# Mutating a minibinder against a HEAT repeat protein

A loop lysine, paired with two aspartates of the starting binder, marked out this site on the HEAT repeat-containing protein from Alkaliphilus peptidifermentans DSM 18978. The binder had 73 residues and three helices. Nothing was tested at the bench; structures and outcomes alike were computed.

Target sequence: MKSSIDDLKKRGYIENIDMKDYQNLSHEELYILIKSQKAYERTIAARLLGENVLDEVSDILIEVLSKEKNLYTKIEICNVLEKCSTNEAKKMIVLLGKIGDNQHHTLPQSISKKVSYPLPRDIIARTLAKMNIKVLPLMIASRDIHAIREIIDSIGFMCFYNNVSNEKFIVGKLVECFEIHKDDEIIRWKIVMAFSSFQDKDIVCRLEDVKLNDKEALIREEAKRSLSLIKRCI

Starting binder: MSLTPYERSERIREKAWEALEQIKKEDPSLADLDPDNPADQQRLLDEILDIAEEKAKDYGLTMDEFLEALFGY

A model of the two together, with the target as the first chain:
């Protein structure tokens, strides 16, 4: 084995046996433990807080997440945040694009070759995309210009994997966003990808136009991919 | 010309995906697991953890660079 269990614990890895000495901690004691110098203790605290998620926990976890470097600890914190209420999702929406450095700054070199919808790169957008579908109206209502790139990823992902009852309204908002932000190639690209989540006739027409006429070759390829995904579901 | 920090990060992602494809060629039982699929992430991470450091080094990556680029955290 190339990595010892002690090396993995430094990265925040835990096993069920590691949790035994911490099972009886109060929430107040867990709020201290989540800030431990030891990564695996932070993971233990997150997991225990996630067993009974209180609304107050979201502010603490967001603060810790913004500074967290260790993979397993980040995963566990995000798992807890996913269980938070719709009201706490409002707090996460204002943080889109502000945590971590994983966001796209340019168009990628190539489009995805998969039939799956990509996970959002922004860690908050990823968390929102995995939350209850009731978060979707709050994301659609957001007008934060600095969050727009990341929130499109969440909307597209959520709509790709879930049945949504207000498809025409969502499509209308994405089309409006495309027109308003047409000078932003990343926004255009992400919206074209998100169009694959819908069966709307206007979307198909728009994708045909983008496939032929967008000035960016990658975006023309993405439109072709989105059309292919839509047709496969028909 | 030197790469910007973002360009280096994108290069790391490319290498991480190449390394994963090689892992899947060497262990076909993993072929259907997709780090972009939330249902697969934890299992895939657990399955490759034992070999991740060695495989990452083969592609010029640290273990942390490999896993973070692959799983997006």
């Amino acid at each position: 084995m190339k990595s010892s269990i002690d090396d993995l614990k430094k990265r925040g890895y835990i096993e069920n046996i590691d949790m035994k000495d911490y099972q009886n901690l109060s929430h107040e004691e867990l709020y201290i433990l989540i800030k431990s110098q030891k990564a695996y203790e932070r993971t233990i605290a997150a997991r225990l807080l996630g067993e009974n998620v209180l609304d107050e926990v979201s502010d603490i976890l967001i603060e810790v997440l913004s500074k967290e470097k260790n993979l397993y600890t980040k995963i566990e914190i995000c798992n807890v945040l996913e269980k938070c209420s719709t009201n706490e999702a409002k707090k996460m929406i204002v943080l889109l694009g502000k945590i971590g450095d994983n966001q796209h700054h340019t168009l990628p070199q190539s489009i995805s070759k998969k039939v799956s919808y990509p996970l959002p790169r922004d860690i908050i957008a990823r968390t929102l995309a995995k939350m209850n579908i009731k978060v979707l109206p709050l994301m659609i209502a957001s007008r934060d210009i600095h969050a727009i790139r990341e929130i499109i990823d969440s909307i597209g992902f959520m709509c790709f994997y879930n049945n949504v009852s207000n498809e025409k309204f969502i499509v209308g908002k994405l089309v409006e966003c495309f027109e308003i932000h047409k000078d932003d190639e990343i926004i255009r690209w992400k919206i074209v990808m998100a169009f694959s989540s819908f069966q709307d006739k206007d979307i198909v027409c728009r994708l045909e136009d983008v496939k032929l006429n967008d000035k960016e070759a990658l975006i023309r390829e993405e439109a072709k991919r989105s059309l292919s995904l839509i047709k496969r579901c028909i | 010309m030197s790469l910007t920090p973002y360009e280096r990060s994108e290069r790391i992602r490319e290498k991480a995906w190449e390394a994963l494809e090689q892992i899947k060629k060497e262990d076909p039982s993993l072929a259907d697991l997709d780090p972009d699929n939330p249902a697969d992430q934890q299992r895939l991470l657990d399955e490759i953890l034992d070999i991740a450091e060695e495989k990452a080094k083969d592609y010029g990556l640290t273990m942390d660079e490999f896993l973070e680029a692959l799983f997006g955290y």

That lysine was target Lys114. A script chose binder mutations and built each candidate on the template, the best design so far.

## p.Tyr6Met, p.Asp36Phe, p.Gly72Glu

This candidate's affinity was estimated to be far lower than the starting template's. Binder Tyr6 had lain against target His104, His105 and Thr106, Asp36 had paired with target Lys114, and the Gly72 backbone had hydrogen-bonded to target Asn102 and Arg126. No reliable complex emerged to show which change mattered.

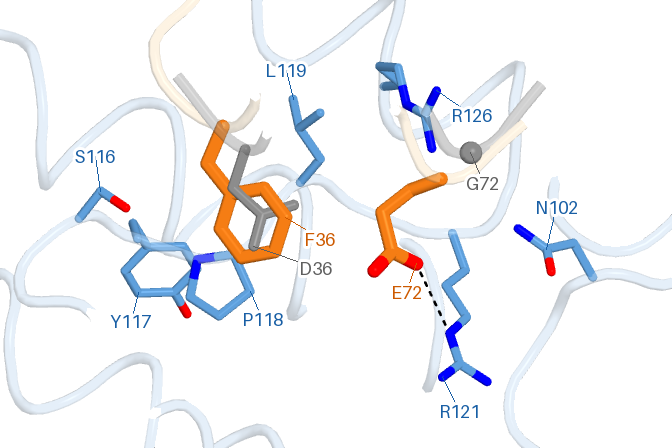
The p.Asp36Phe and p.Gly72Glu mutations (old side chains gray, new orange) with target Asn102, Leu119 and Arg126 (blue). Each close-up shows one of several predicted models, with close polar atoms joined by dashes; the text counts only contacts that most of the models share.

## p.Tyr6Phe, p.Glu10Met, p.Asp34Tyr

With these mutations, the binder was predicted to grip more tightly than the template. Phe6 still touched target His105 but lost the hydrogen bond, and Met10 gave up a salt bridge to target Arg121. Tyr34 rested against target Lys114 without the aspartate's polar contacts.

Elsewhere, binder Asp32 gained a salt bridge and a backbone hydrogen bond to that lysine, while Asp36 traded its salt bridge for a backbone bond to target Leu119. These new loop contacts may have outweighed the losses. The candidate became the template.

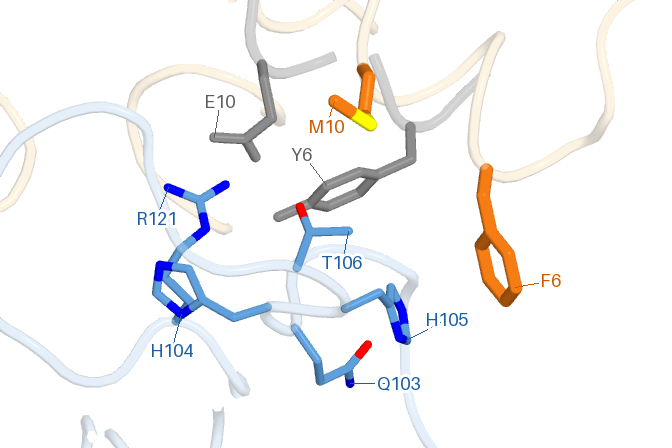
The p.Tyr6Phe and p.Glu10Met mutations with target His105, Thr106 and Arg121.

## p.Asp32Glu, p.Leu70Met

This pair performed far worse than the template in the prediction and could not be placed reliably. Binder Asp32 had held target Lys114, whereas Leu70 had only grazed target Arg121. Glutamate preserved the charge, but its extra length may have spoiled the fit.

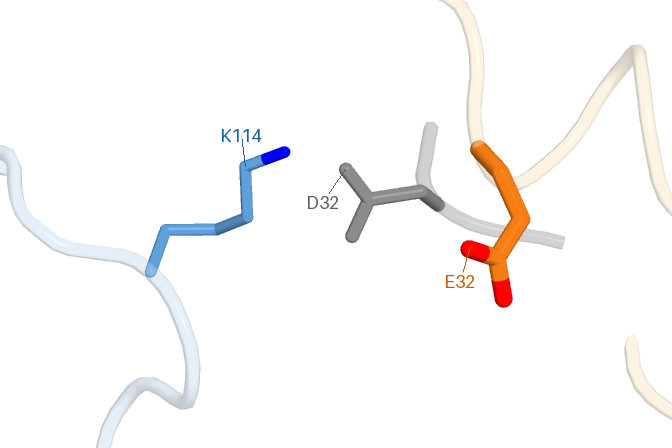
The p.Asp32Glu mutation, overlaid on the template's pose, with target Lys114.

## p.Gln41Trp, p.Glu53Tyr

Estimated affinity stayed close to that of the template, which was retained. Binder Trp41 kept the glutamine's contact with target Leu119 and also reached target Ile75. Tyr53 lost the salt bridge to target Arg11, and binder Leu49 left target Leu8. Gains and losses may have cancelled.

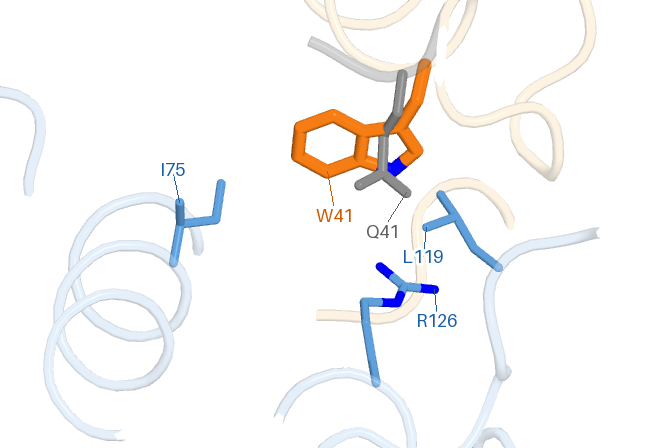
The p.Gln41Trp mutation with target Ile75, Leu119 and Arg126.

## p.Asp36Arg, p.Asp50Lys, p.Ala69Ile

Once these were made, the binder was expected to hold far more loosely. The original residues had made backbone hydrogen bonds to target Leu119, Ser3 and Arg121, respectively. The new arrangement was uncertain, but added positive charge plausibly clashed with a site rich in lysine and arginine.

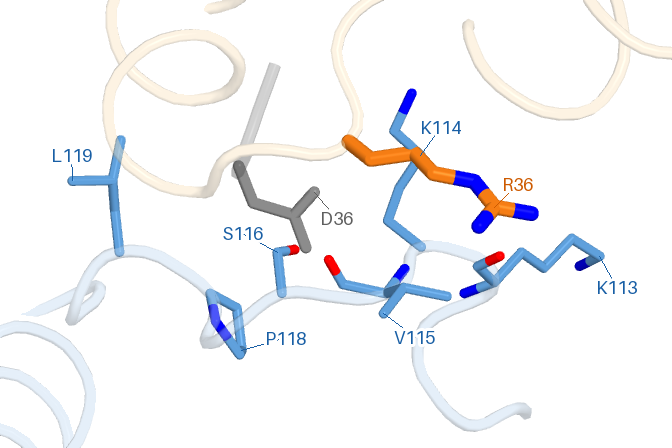
The p.Asp36Arg mutation, overlaid on the template's pose, with target Lys113, Lys114 and Leu119.

## p.Asp32Tyr, p.Asp50Glu, p.Gly72Phe

In the computation, this candidate fared far worse than the template, with no trustworthy placement. Tyr32 removed a charge that had paired with target Lys114, and Glu50 lengthened a residue beside target Lys2. Phe72 put a ring where glycine's backbone had bonded to target Asn102, possibly crowding the binder's tail.

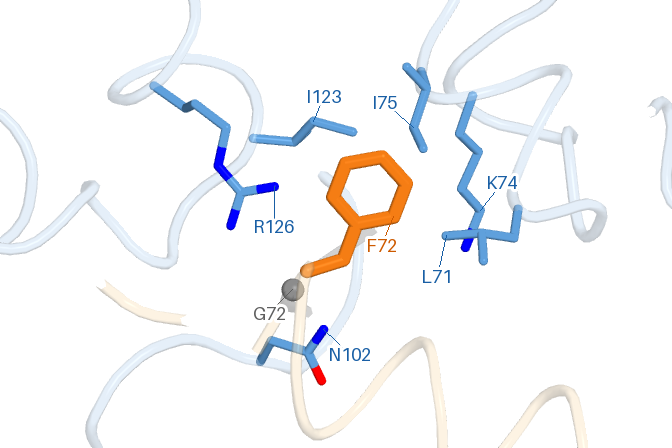
The p.Gly72Phe mutation with target Lys74, Asn102 and Arg126.

## p.Arg13Trp, p.Glu53Trp, p.Phe71Asn

Predicted affinity fell far below the template's. Binder Arg13 had sat near the like charge of target Arg121, Glu53 had paired with target Arg11, and the Phe71 backbone had bonded to target Arg126. Any relief of repulsion was apparently outweighed, although no dependable structure showed how.

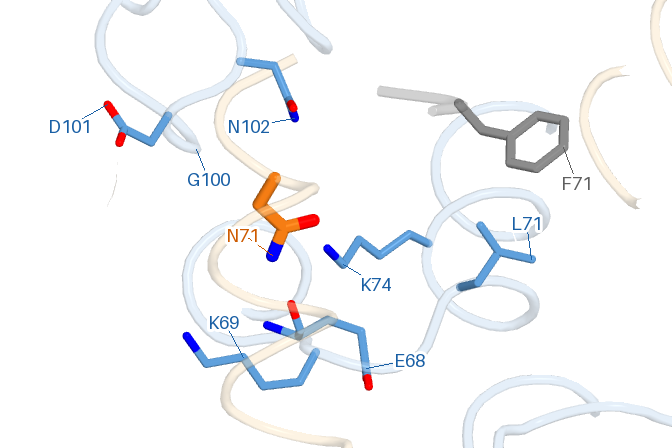
The p.Phe71Asn mutation, overlaid on the template's pose, with target Leu71, Lys74 and Asn102.

## p.Tyr34Phe, p.Pro38Asp, p.Glu53Asp

These mutations left the modelled grip far looser and the binder's position unresolved. Binder Pro38 had nestled against target Leu119, Phe157 and Tyr161, a hydrophobic patch where burying aspartate would probably be costly. The milder changes at binder positions 34 and 53, facing target Lys114 and Arg11, could also have contributed.

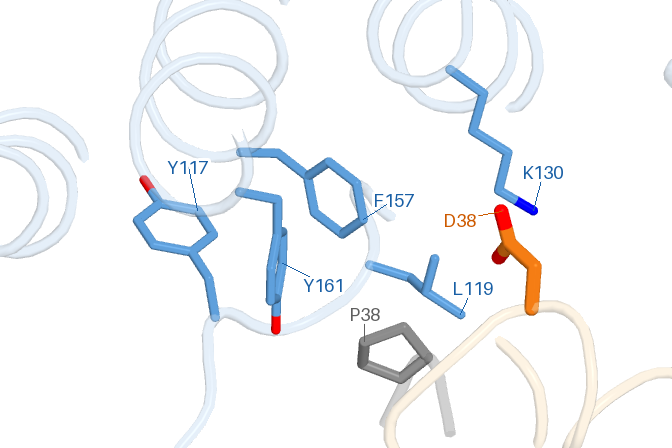
The p.Pro38Asp mutation, overlaid on the template's pose, with target Leu119, Phe157 and Tyr161.

## p.Arg13Ala, p.Tyr73Phe

This pair was predicted to perform far worse than the template. Binder Tyr73 had fitted among target Leu71, Lys74, Ile75, Cys78, Ile123 and Arg126. Phe73 touched only the first three and lost the backbone hydrogen bond to target Lys74. The hydroxyl may have helped seat the ring, but Ala13, which made no lasting contact, could have shared the blame.

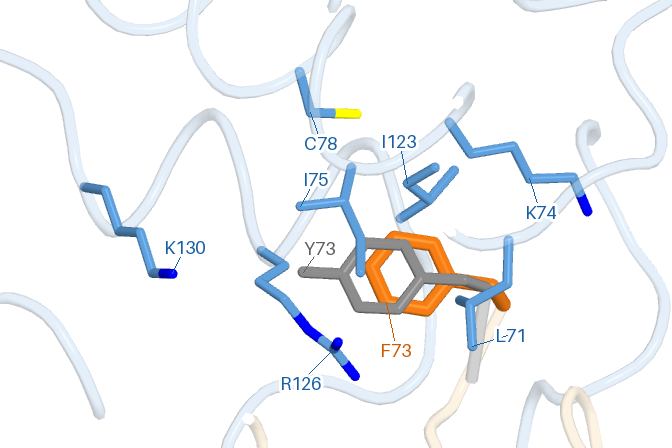
The p.Tyr73Phe mutation with target Lys74, Cys78, Ile123 and Arg126.

## p.Met10Glu, p.Asp32Gly, p.Tyr34Asp

The candidate's estimated affinity was far lower than the template's. Binder Glu10 only brushed target Arg121, without restoring the original salt bridge. Asp34 still touched target Lys114, but Gly32 lost hold of it, as did the unchanged binder residues Asn37 and Asp40. The contacts around this lysine seemed to depend on one another.

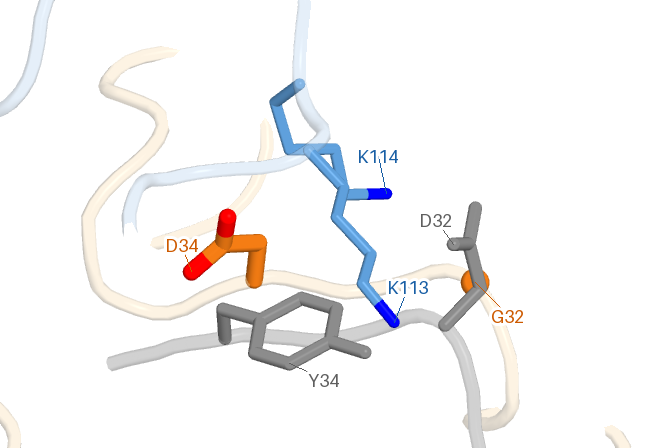
The p.Tyr34Asp and p.Asp32Gly mutations with target Lys113 and Lys114.

## p.Pro38Val, p.Glu68Gln

With both in place, the binder was predicted to grip more tightly than the template. Val38 kept proline's hydrophobic partners, target Leu119, Phe157 and Tyr161. Whereas Glu68 had only skimmed the surface, Gln68 lay against target Leu71 and hydrogen-bonded to target Lys74 and the backbone of target Lys69.

Unlike a carboxylate, an amide can donate a hydrogen bond to a backbone carbonyl, which may explain the gain, though neither mutation was tried alone. Binder Glu53 lost its bridge to target Arg11, and Tyr73 its contact with target Cys78. Both mutations entered the template.

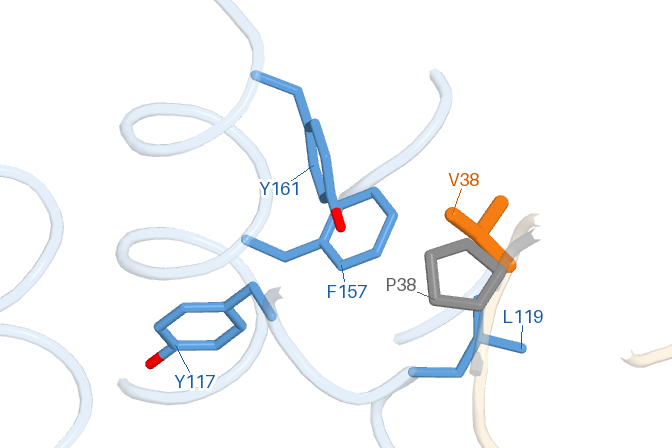
The p.Pro38Val mutation with target Leu119, Phe157 and Tyr161.

## p.Val38Glu, p.Leu67Asp

This candidate did far worse than the new template in the model and found no convincing placement. Binder Val38 had covered the target's Leu119 patch, and Leu67 had met target Leu71. Both mutations put charge against hydrophobic surface, probably with little to repay the cost of shedding water.

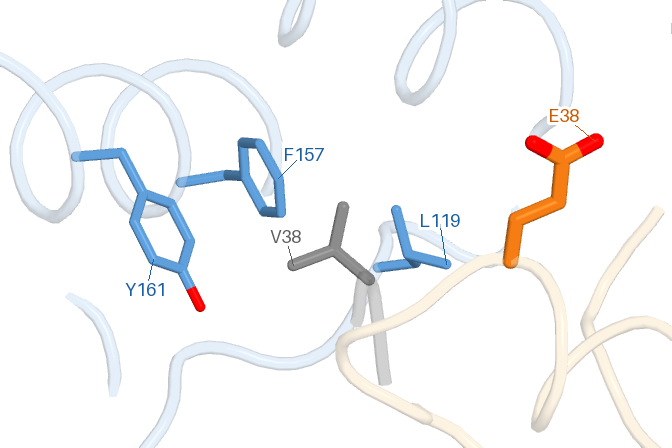
The p.Val38Glu mutation, overlaid on the template's pose, with target Leu119, Phe157 and Tyr161.

## p.Arg13Ala, p.Asn37Tyr, p.Asp50Glu

Computed affinity was far below the template's. Binder Arg13 had hydrogen-bonded to target Asn102, Asn37 had touched target Lys114 and bonded to target Ser116, and Asp50 had leaned on target Lys2. Replacing two hydrogen-bonding residues may have hurt, but the complex was too uncertain to tell.

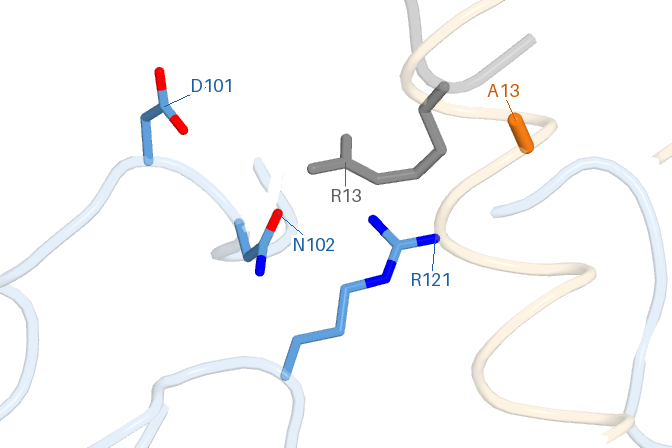
The p.Arg13Ala mutation, overlaid on the template's pose, with target Asp101, Asn102 and Arg121.

## p.Asp36Gly, p.Val38Thr

After these mutations, the binder was expected to hold far more loosely, and its orientation was unclear. Glycine may have slackened the loop where Asp36 had bonded to the backbone of target Leu119. Threonine kept valine's shape but brought a hydroxyl to the hydrophobic patch.

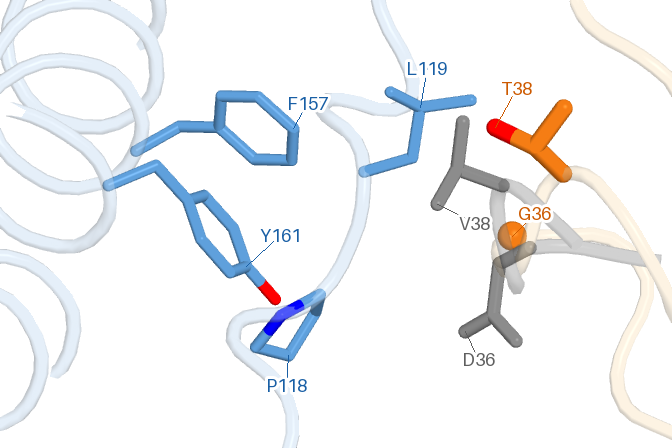
The p.Val38Thr and p.Asp36Gly mutations with target Pro118, Leu119, Phe157 and Tyr161.

## p.Pro5Phe, p.Leu45Glu, p.Leu49Trp

Predicted performance was far worse than the template's. Binder Phe5, like proline, hardly reached target Asp101. Glu45 exchanged packing against target Leu71 and Tyr72 for a hydrogen bond to that tyrosine. Trp49 met target Met1 and Lys2 instead of Leu8 and Tyr72, and binder Val38 lost target Phe157. New contacts elsewhere apparently could not replace this hydrophobic fit.

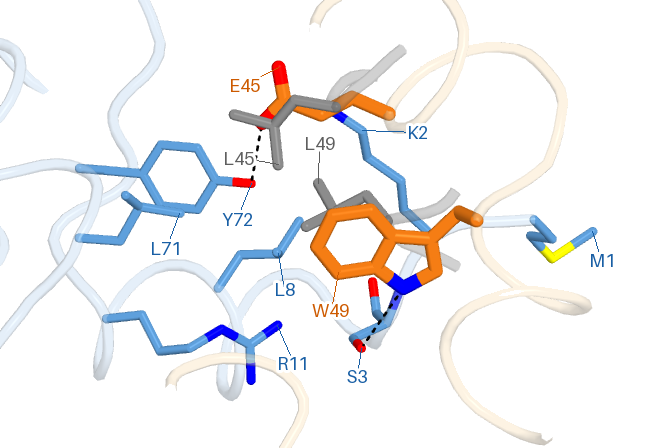
The p.Leu49Trp and p.Leu45Glu mutations with target Met1, Lys2, Leu8, Leu71 and Tyr72.

## p.Glu53Arg, p.Met63Arg

Affinity was estimated to be far lower than the template's. Binder Glu53 had hydrogen-bonded to target Ser3 while close to target Asp7, and Met63 had rested on target Arg11. Two arginines near that positive residue suggested repulsion, though no credible structure confirmed it.

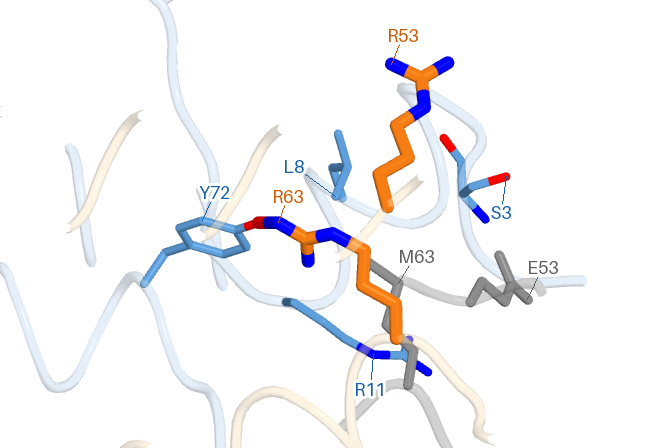
The p.Met63Arg and p.Glu53Arg mutations with target Ser3, Leu8 and Arg11.

## p.Asp40Gln, p.Gly72Asn

With this pair, the predicted grip was far looser, and the binder had no well-defined seat. Gln40 removed the charge behind a salt bridge to target Lys114. Gly72 had only lightly touched target Asn102, Arg121 and Arg126, so any value it had probably lay in its small size or backbone freedom.

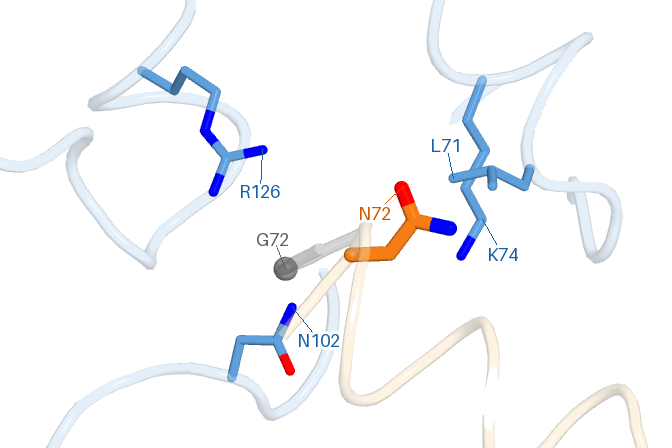
The p.Gly72Asn mutation, overlaid on the template's pose, with target Lys74, Asn102 and Arg126.

## The resulting design and what the target wants

The best design carried p.Tyr6Phe, p.Glu10Met, p.Asp34Tyr, p.Pro38Val and p.Glu68Gln. It was predicted to be far better than the start, with a confidently modelled interface.

Final binder: MSLTPFERSMRIREKAWEALEQIKKEDPSLADLYPDNVADQQRLLDEILDIAEEKAKDYGLTMDEFLQALFGY

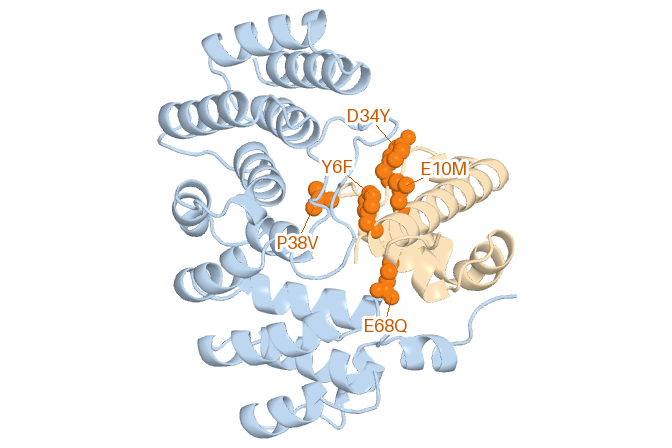
The final complex, with the target pale blue, the binder pale orange and side chains that differ from the start as orange spheres.

The predictions favored surrounding target Lys114 with acidic binder residues Asp32 and Asp40, polar Asn37 and aromatic Tyr34, beside a backbone bond from Asp36 to target Leu119. They favored a compact nonpolar side chain at binder position 38, and leucines at 45, 49 and 67 against the surface formed by target Leu8, Leu71 and Tyr72. Toward the binder's end, they preferred an amide at 68, glycine at 72 and tyrosine at 73.

They disfavored charged or polar groups at those hydrophobic contacts, added positive charge near the target's lysines and arginines, and larger residues at binder position 72. Because every candidate combined mutations, each preference remained an inference.